The target is the bacterial DNA mismatch repair protein MutT.

Target sequence: MTQSLASAAAGVPKVGIGVLIQREGRILLGRRRNSHGDGSYSWCGGHLEYGETFEECAIREVREECGLVVRRLRFLCLHNILAYDKHYVDIQFTAEEVEPGEPQVLEPHKIADWGWYSLDALPRPLFRPVELALDAWAARRSYTPLAR

Starting minibinder: DKDDLEEDLMRILYLNNKKRNFKEDVEDGDISPEDAEERLEELEELIKEFERMYKELKKEDGPEAKVLKKQIKPVLAILKAILKMLKKIKKRR

In silico complex, binder last:
């Protein structure tokens, strides 16, 4: 008896990596496009690719999406997320050291409209994984069990 | 510690953002009973963590701790009022 590759792929959660970048008390958010959570505000991130560490993925995605260069990362949280009809193991980092420069829209088909937002005036709606990460950070938790 | 204080100030800013958004949503009538239940869980956890922060800050004597305590107390009161409104919306089921 054989399982199809399509059936096995449909049942496999994806691994998502995200990176919170802060400057002078503001965080970097852009507007998502052409994917789940379309129109919501998120920070840089993407899927873990075969063979890279979490940190390598984080650094790569930041460079690809906005051109910033992250030098040091700190683990923020891990969540098992069921949202937007998707299933992610979602791993979030905060960038502790970022080279100078302004974010650029380098993948406008995925994320655009980069802005620096004060935490008391965040744009709406937030991408669900970003909202969960900020809630966990505010609560001093690195893991929150989620029921669907 | 200065870095811990700065991060706690940022947490208070985020809490204020959630408070404002939630108040607007309740006033606009946008929250279903199902949404209210989910938000109750999130809000209860945030209130507990900020109550814990406030309790720890009461043991501190510095001017930075005094500022933080003064900012947290009114926000907690408003969040608890929002919690009561959520419980009321949930009961409409």
């Amino acid at each position: 008896m054989t399982q199809s590759l399509a059936s096995a792929a449909a049942g496999v959660p994806k691994v998502g990596i995200g990176v919170l970048i802060q400057r002078e008390g503001r965080i970097l958010l852009g507007r998502r496009r052409n994917s789940h959570g379309d129109g919501s505000y998120s920070w840089c991130g993407g899927h873990l690719e075969y063979g890279e560490t979490f940190e390598e993925c984080a650094i790569r995605e930041v460079r690809e999406e906005c051109g910033l260069v992250v030098r040091r990362l700190r683990f923020l949280c891990l969540h098992n997320i069921l949202a937007y009809d998707k299933h992610y193991v979602d791993i979030q980092f905060t960038a502790e050291e970022v080279e100078p420069g302004e974010p650029q829209v380098l993948e406008p088909h995925k994320i655009a409209d980069w802005g620096w937002y004060s935490l008391d005036a965040l744009p709406r709606p937030l991408f669900r994984p970003v909202e969960l990460a900020l809630d966990a950070w505010a609560a001093r938790r690195s893991y929150t069990p989620l029921a669907r | 510690d200065k870095d811990d204080l700065e991060e706690d100030l940022m947490r208070i800013l985020y809490l204020n953002n959630k408070k404002r958004n939630f108040k607007e949503d309740v006033e606009d009538g946008d929250i279903s009973p199902e949404d209210a239940e989910e938000r109750l869980e999130e809000l209860e956890e945030l209130i507990k963590e900020f109550e814990r922060m406030y309790k720890e800050l009461k043991k501190e004597d510095g001017p930075e701790a005094k500022v933080l305590k003064k900012q947290i107390k009114p926000v907690l009161a408003i969040l608890k009022a929002i919690l009561k409104m959520l419980k009321k919306i949930k009961k409409r089921r």

None of these binders was made or tested, so every structure and binding effect below is a prediction.

## Mutant 1: D25N+E49K

D25N+E49K gave a large predicted loss against the starting design, the first baseline. In the binder, Asp25 on helix 1 had formed a salt bridge with target Arg124, and Glu49 on helix 2 had rested against target Ala139. The mutant could not be placed reliably, but removing acids near target arginines plausibly hurt.

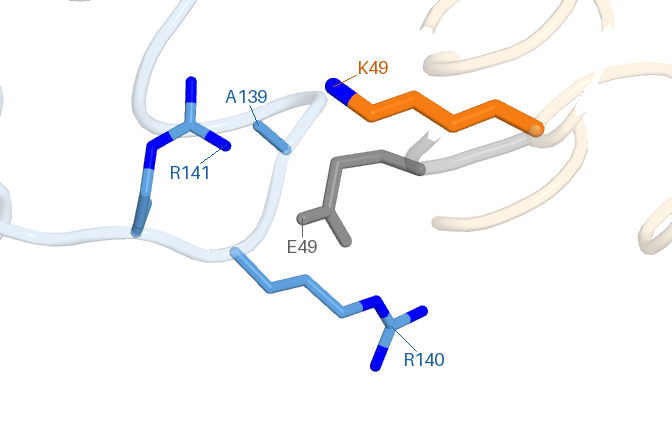
E49K near target Ala139, Arg140 and Arg141, with the old side chain gray, the new one orange and target residues blue. Throughout, dashed lines are the polar contacts of just the one model drawn; the discussion ignores those that don't recur across predictions.

## Mutant 2: L13K+E45T

Predicted affinity was higher with L13K+E45T, which became the baseline. Binder Lys13 lay against target Leu119 and Asp120, as leucine had, and its charge may better suit that acidic neighbor. Thr45 gave up a faint contact with target Arg141, while binder Phe50 now reached target Ala138. Neither swap was tested alone.

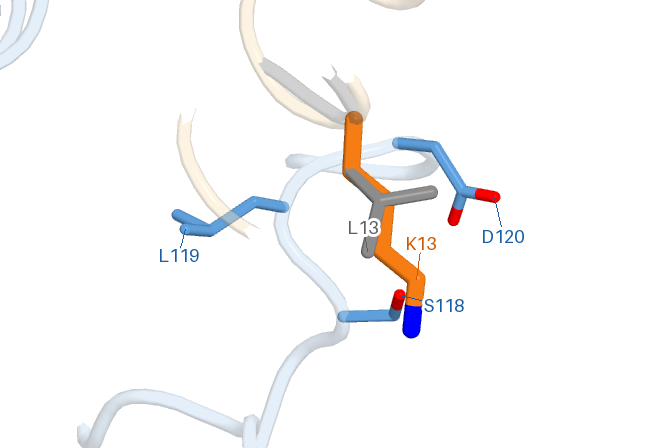
L13K beside target Ser118, Leu119 and Asp120.

## Mutant 3: R11Y+F50Y

The calculation strongly disfavored R11Y+F50Y. Binder Arg11 had touched target Trp137, Ala138 and Arg140 and hydrogen-bonded to the Trp137 backbone; tyrosine kept only the Ala138 contact. Tyr50 lost phenylalanine's hold on that same alanine, perhaps because its hydroxyl fitted poorly.

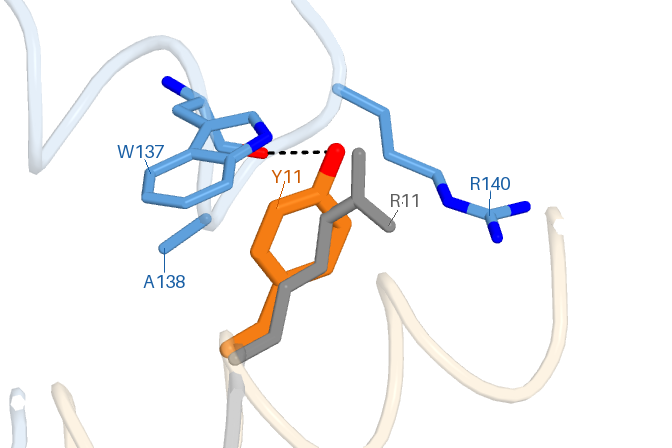
R11Y with target Trp137, Ala138 and Arg140.

## Mutant 4: R11D+Y14M

R11D+Y14M brought a large predicted loss. No dependable binding geometry emerged, leaving only the old contacts as clues. Binder Tyr14 had nestled among target Leu122, Leu134 and Ala138 and hydrogen-bonded to Asp135. Methionine lacks both ring and hydroxyl, and aspartate may be too short to replace Arg11 against target Trp137.

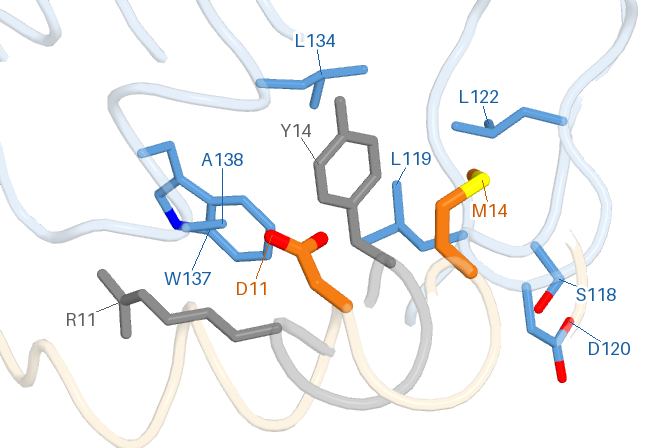
R11D+Y14M laid onto the earlier design's pose, near target Leu122, Leu134, Trp137 and Ala138.

## Mutant 5: N21W

N21W produced a predicted gain and was carried forward. On binder helix 1, Asn21 had touched only target Arg124, whereas tryptophan also reached Leu122 and Leu126. The broad ring probably helped by covering greasy surface that asparagine had left unused.

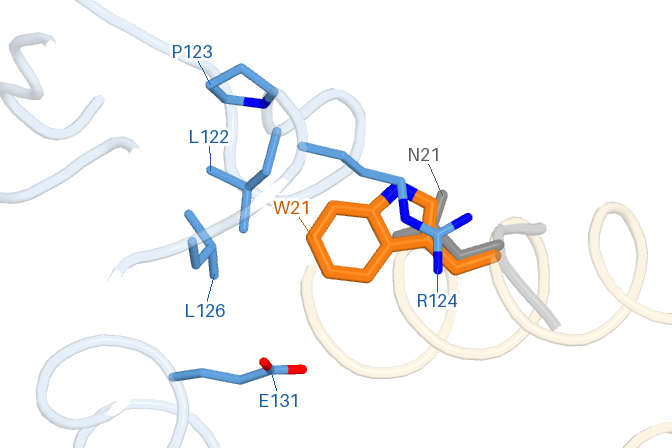
N21W among target Leu122, Arg124 and Leu126.

## Mutant 6: E42Y+E49Q

With E42Y+E49Q, predicted affinity was lower. Binder Tyr42 made a hydrogen bond to target Asp135, where glutamate had had no lasting partner. Neutral Gln49, however, kept the contact with target Ala139 but lost Glu49's salt bridge to Arg141, which may have outweighed the new bond.

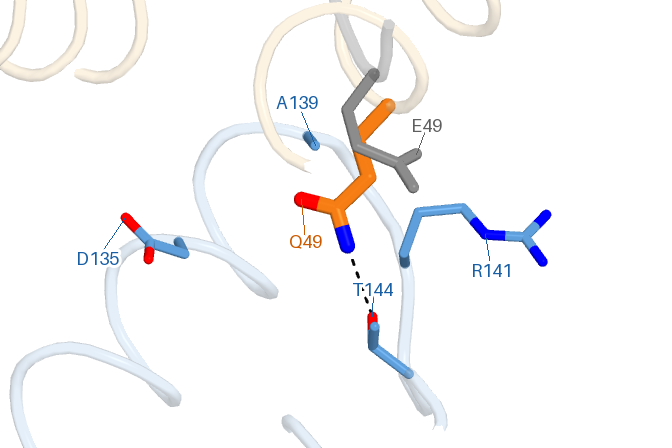
E49Q near target Asp135, Ala139 and Arg141.

## Mutant 7: R11H+N17L

R11H+N17L was favored by the calculation and became the baseline. Binder His11 hydrogen-bonded to target Trp137 and stayed against Ala138, without putting arginine's positive charge beside Arg140. Leu17 gave up asparagine's hydrogen bond to the target Leu122 backbone but still touched Leu122 and Asp120. Less repulsion, better hydrophobic contact or both could explain the gain.

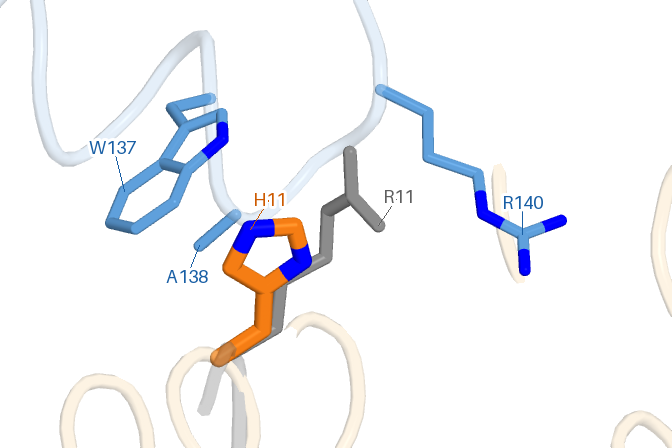
R11H beside target Trp137, Ala138 and Arg140.

## Mutant 8: H11R+E42Y

Predicted affinity fell sharply with H11R+E42Y. Restoring binder Arg11 brought back the like-charge encounter with target Arg140, and binder Glu60 lost its salt bridge to that residue. Tyr42 again hydrogen-bonded to target Asp135. Repulsion is a plausible cause, though the tyrosine may share the blame.

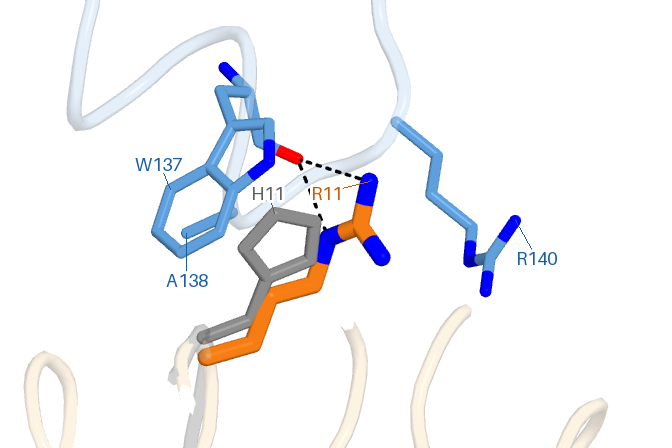
H11R with target Trp137, Ala138 and Arg140.

## Mutant 9: M10L+W21N

M10L+W21N led to a large predicted loss. Binder Leu10 kept methionine's contacts with target Gly25, Leu119 and Trp137 but missed Gln22. Asn21 retreated to target Arg124 alone, uncovering Leu122 and Leu126. This undid an earlier gain, so it probably contributed.

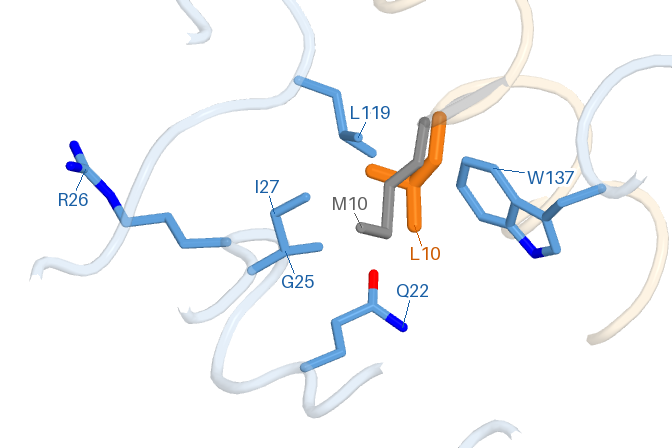
M10L among target Gln22, Gly25, Leu119 and Trp137.

## Mutant 10: Y14N+E49Q

The calculation came out heavily against Y14N+E49Q. The mutant's placement was too uncertain to read new contacts from. Small, polar asparagine is unlikely to fill binder Tyr14's site among the target's leucines, and glutamine cannot reproduce Glu49's charge pairing with target Arg141.

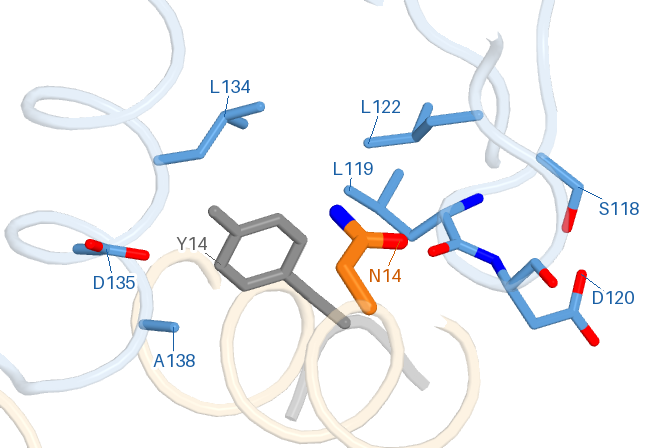
Y14N laid onto the earlier design's pose, near target Leu119, Leu122, Leu134 and Asp135.

## Mutant 11: E60I

E60I alone caused a large predicted loss. Glu60, in a binder loop, had formed a salt bridge with target Arg140, and isoleucine found no stable partner. Binder Phe50 also left target Ala138 and Ala139, suggesting that the loop's charge pair helped hold helix 2 in place.

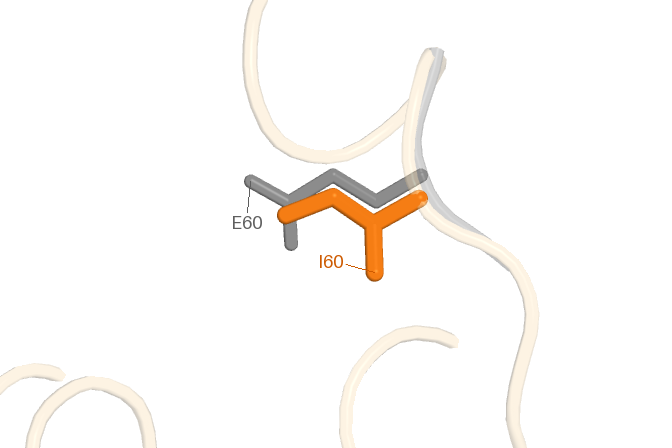
E60I with the old binder laid onto the new pose and no target residue close enough to draw.

## Mutant 12: L17G+E49Q

For L17G+E49Q, predicted affinity was much lower. Binder Gly17 lost leucine's contact with target Leu122 and only grazed Asp120; glycine also tends to destabilize helices. Gln49 again lacked the salt bridge to target Arg141. Either swap could have contributed.

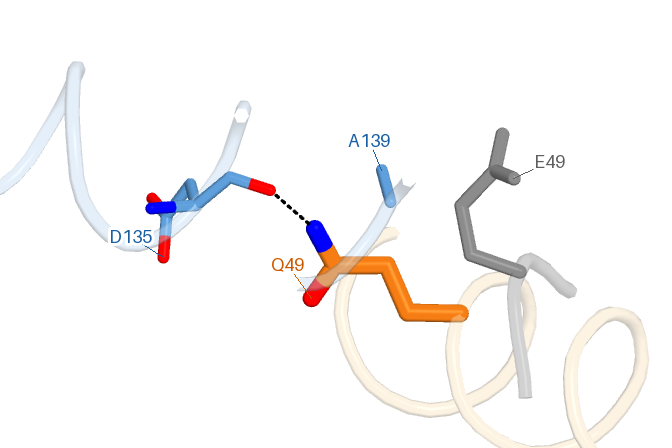
E49Q near target Asp135 and Ala139, with the old binder laid onto the new pose.

## Mutant 13: L46V+K66I

L46V+K66I was strongly disfavored by the calculation. Binder Leu46 had merely brushed target Asp135, and Val46 had no lasting target contact. Nor did position 66, on helix 3, before or after. These contacts hardly explain the result, although binder Glu49 lost its salt bridge to target Arg141, hinting at an indirect effect.

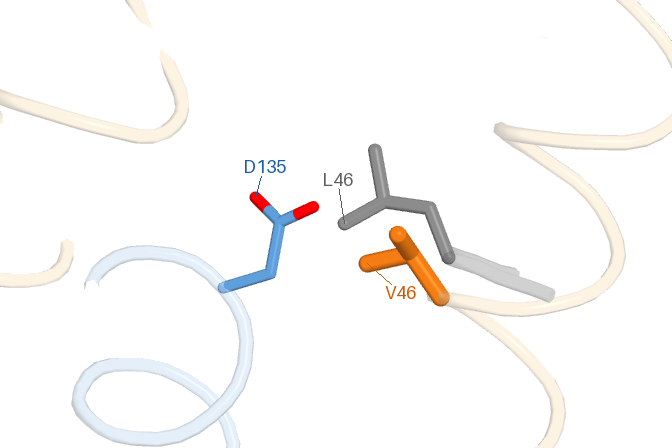
L46V near target Asp135.

## Mutant 14: F50K

A large predicted loss followed F50K. Binder Phe50 had covered target Ala138 and Ala139, while lysine offered only a hydrogen bond to the Ala138 backbone. Nearby, binder Arg52 lost its hydrogen bond to the target Ala139 backbone. This small nonpolar patch seems to prefer a hydrophobic ring to a charged chain.

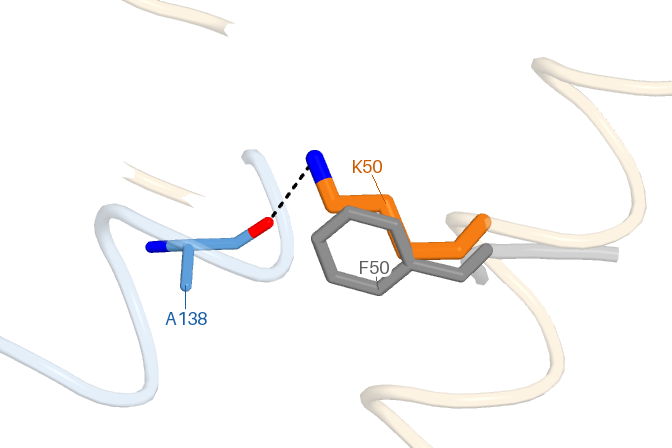
F50K beside target Ala138, with the old binder laid onto the new pose.

## Mutant 15: D25G

D25G left predicted affinity far lower. Glycine erased binder Asp25's salt bridge to target Arg124. Binder Glu24 took over the pairing, but that did not rescue the design. The acid's exact position may matter, or glycine may have loosened helix 1.

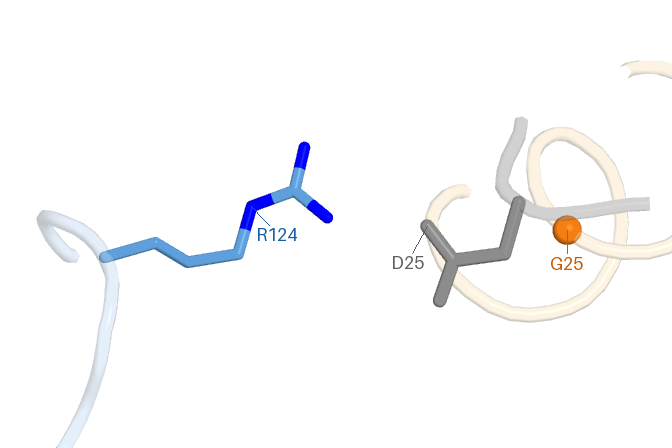
D25G near target Arg124.

## Mutant 16: M10L+E42Y

M10L+E42Y resulted in a large predicted loss. Binder Leu10 again fell short of target Gln22, and Phe50 came away from the target's alanines. Tyr42 traded glutamate's faint touch on target Arg128 for contact with Leu132 and Asp135. Both swaps appeared only in disfavored mutants, but neither was tested alone.

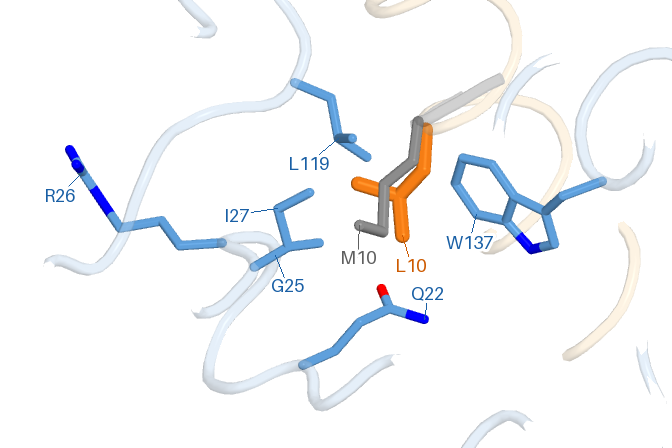
M10L with target Gln22, Gly25, Leu119 and Trp137.

## The resulting design

The best design overall was mutant 7, carrying R11H+L13K+N17L+N21W+E45T. Its predicted affinity was far higher than the starting design's, and its interface was modelled with confidence.

Final sequence: DKDDLEEDLMHIKYLNLKKRWFKEDVEDGDISPEDAEERLEELETLIKEFERMYKELKKEDGPEAKVLKKQIKPVLAILKAILKMLKKIKKRR

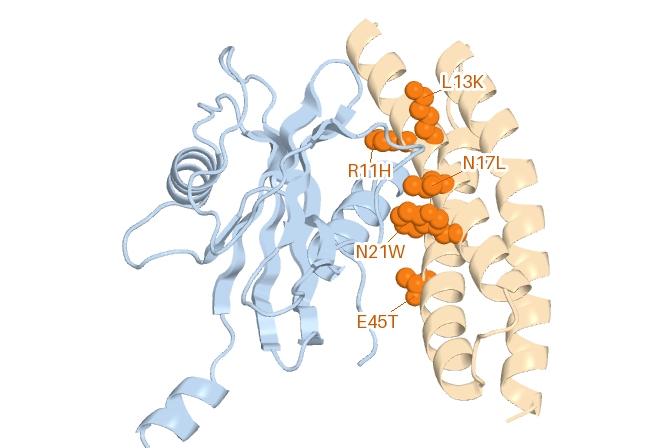
The final complex, with the target pale blue, the binder pale orange and side chains that differ from the start as orange spheres.

## What MutT wants from a binder

The predictions favor a largely hydrophobic stripe along binder helix 1. Met10 meets target Leu119 and Trp137, Tyr14 sits among the target's leucines while hydrogen-bonding to Asp135, and Leu17 and Trp21 cover target Leu122. On helix 2, Phe50 suits target Ala138 and Ala139. Single swaps support Trp21 and Phe50 directly; the evidence for the others comes from pairs.

Around that core, the calculations favor acids facing the target's arginines: binder Asp25 for Arg124, Glu60 for Arg140 and, less certainly, Glu49 for Arg141. Binder His11 appears to suit target Trp137, and Lys13 fits beside target Asp120, though each arrived with another swap.

The predictions argue against removing those acids, shrinking the hydrophobic side chains, putting glycine in helix 1 and, tentatively, crowding target Arg140 with positive charge. New hydrogen bonds from binder Tyr42 or Lys50 did not make up for what those mutants lost.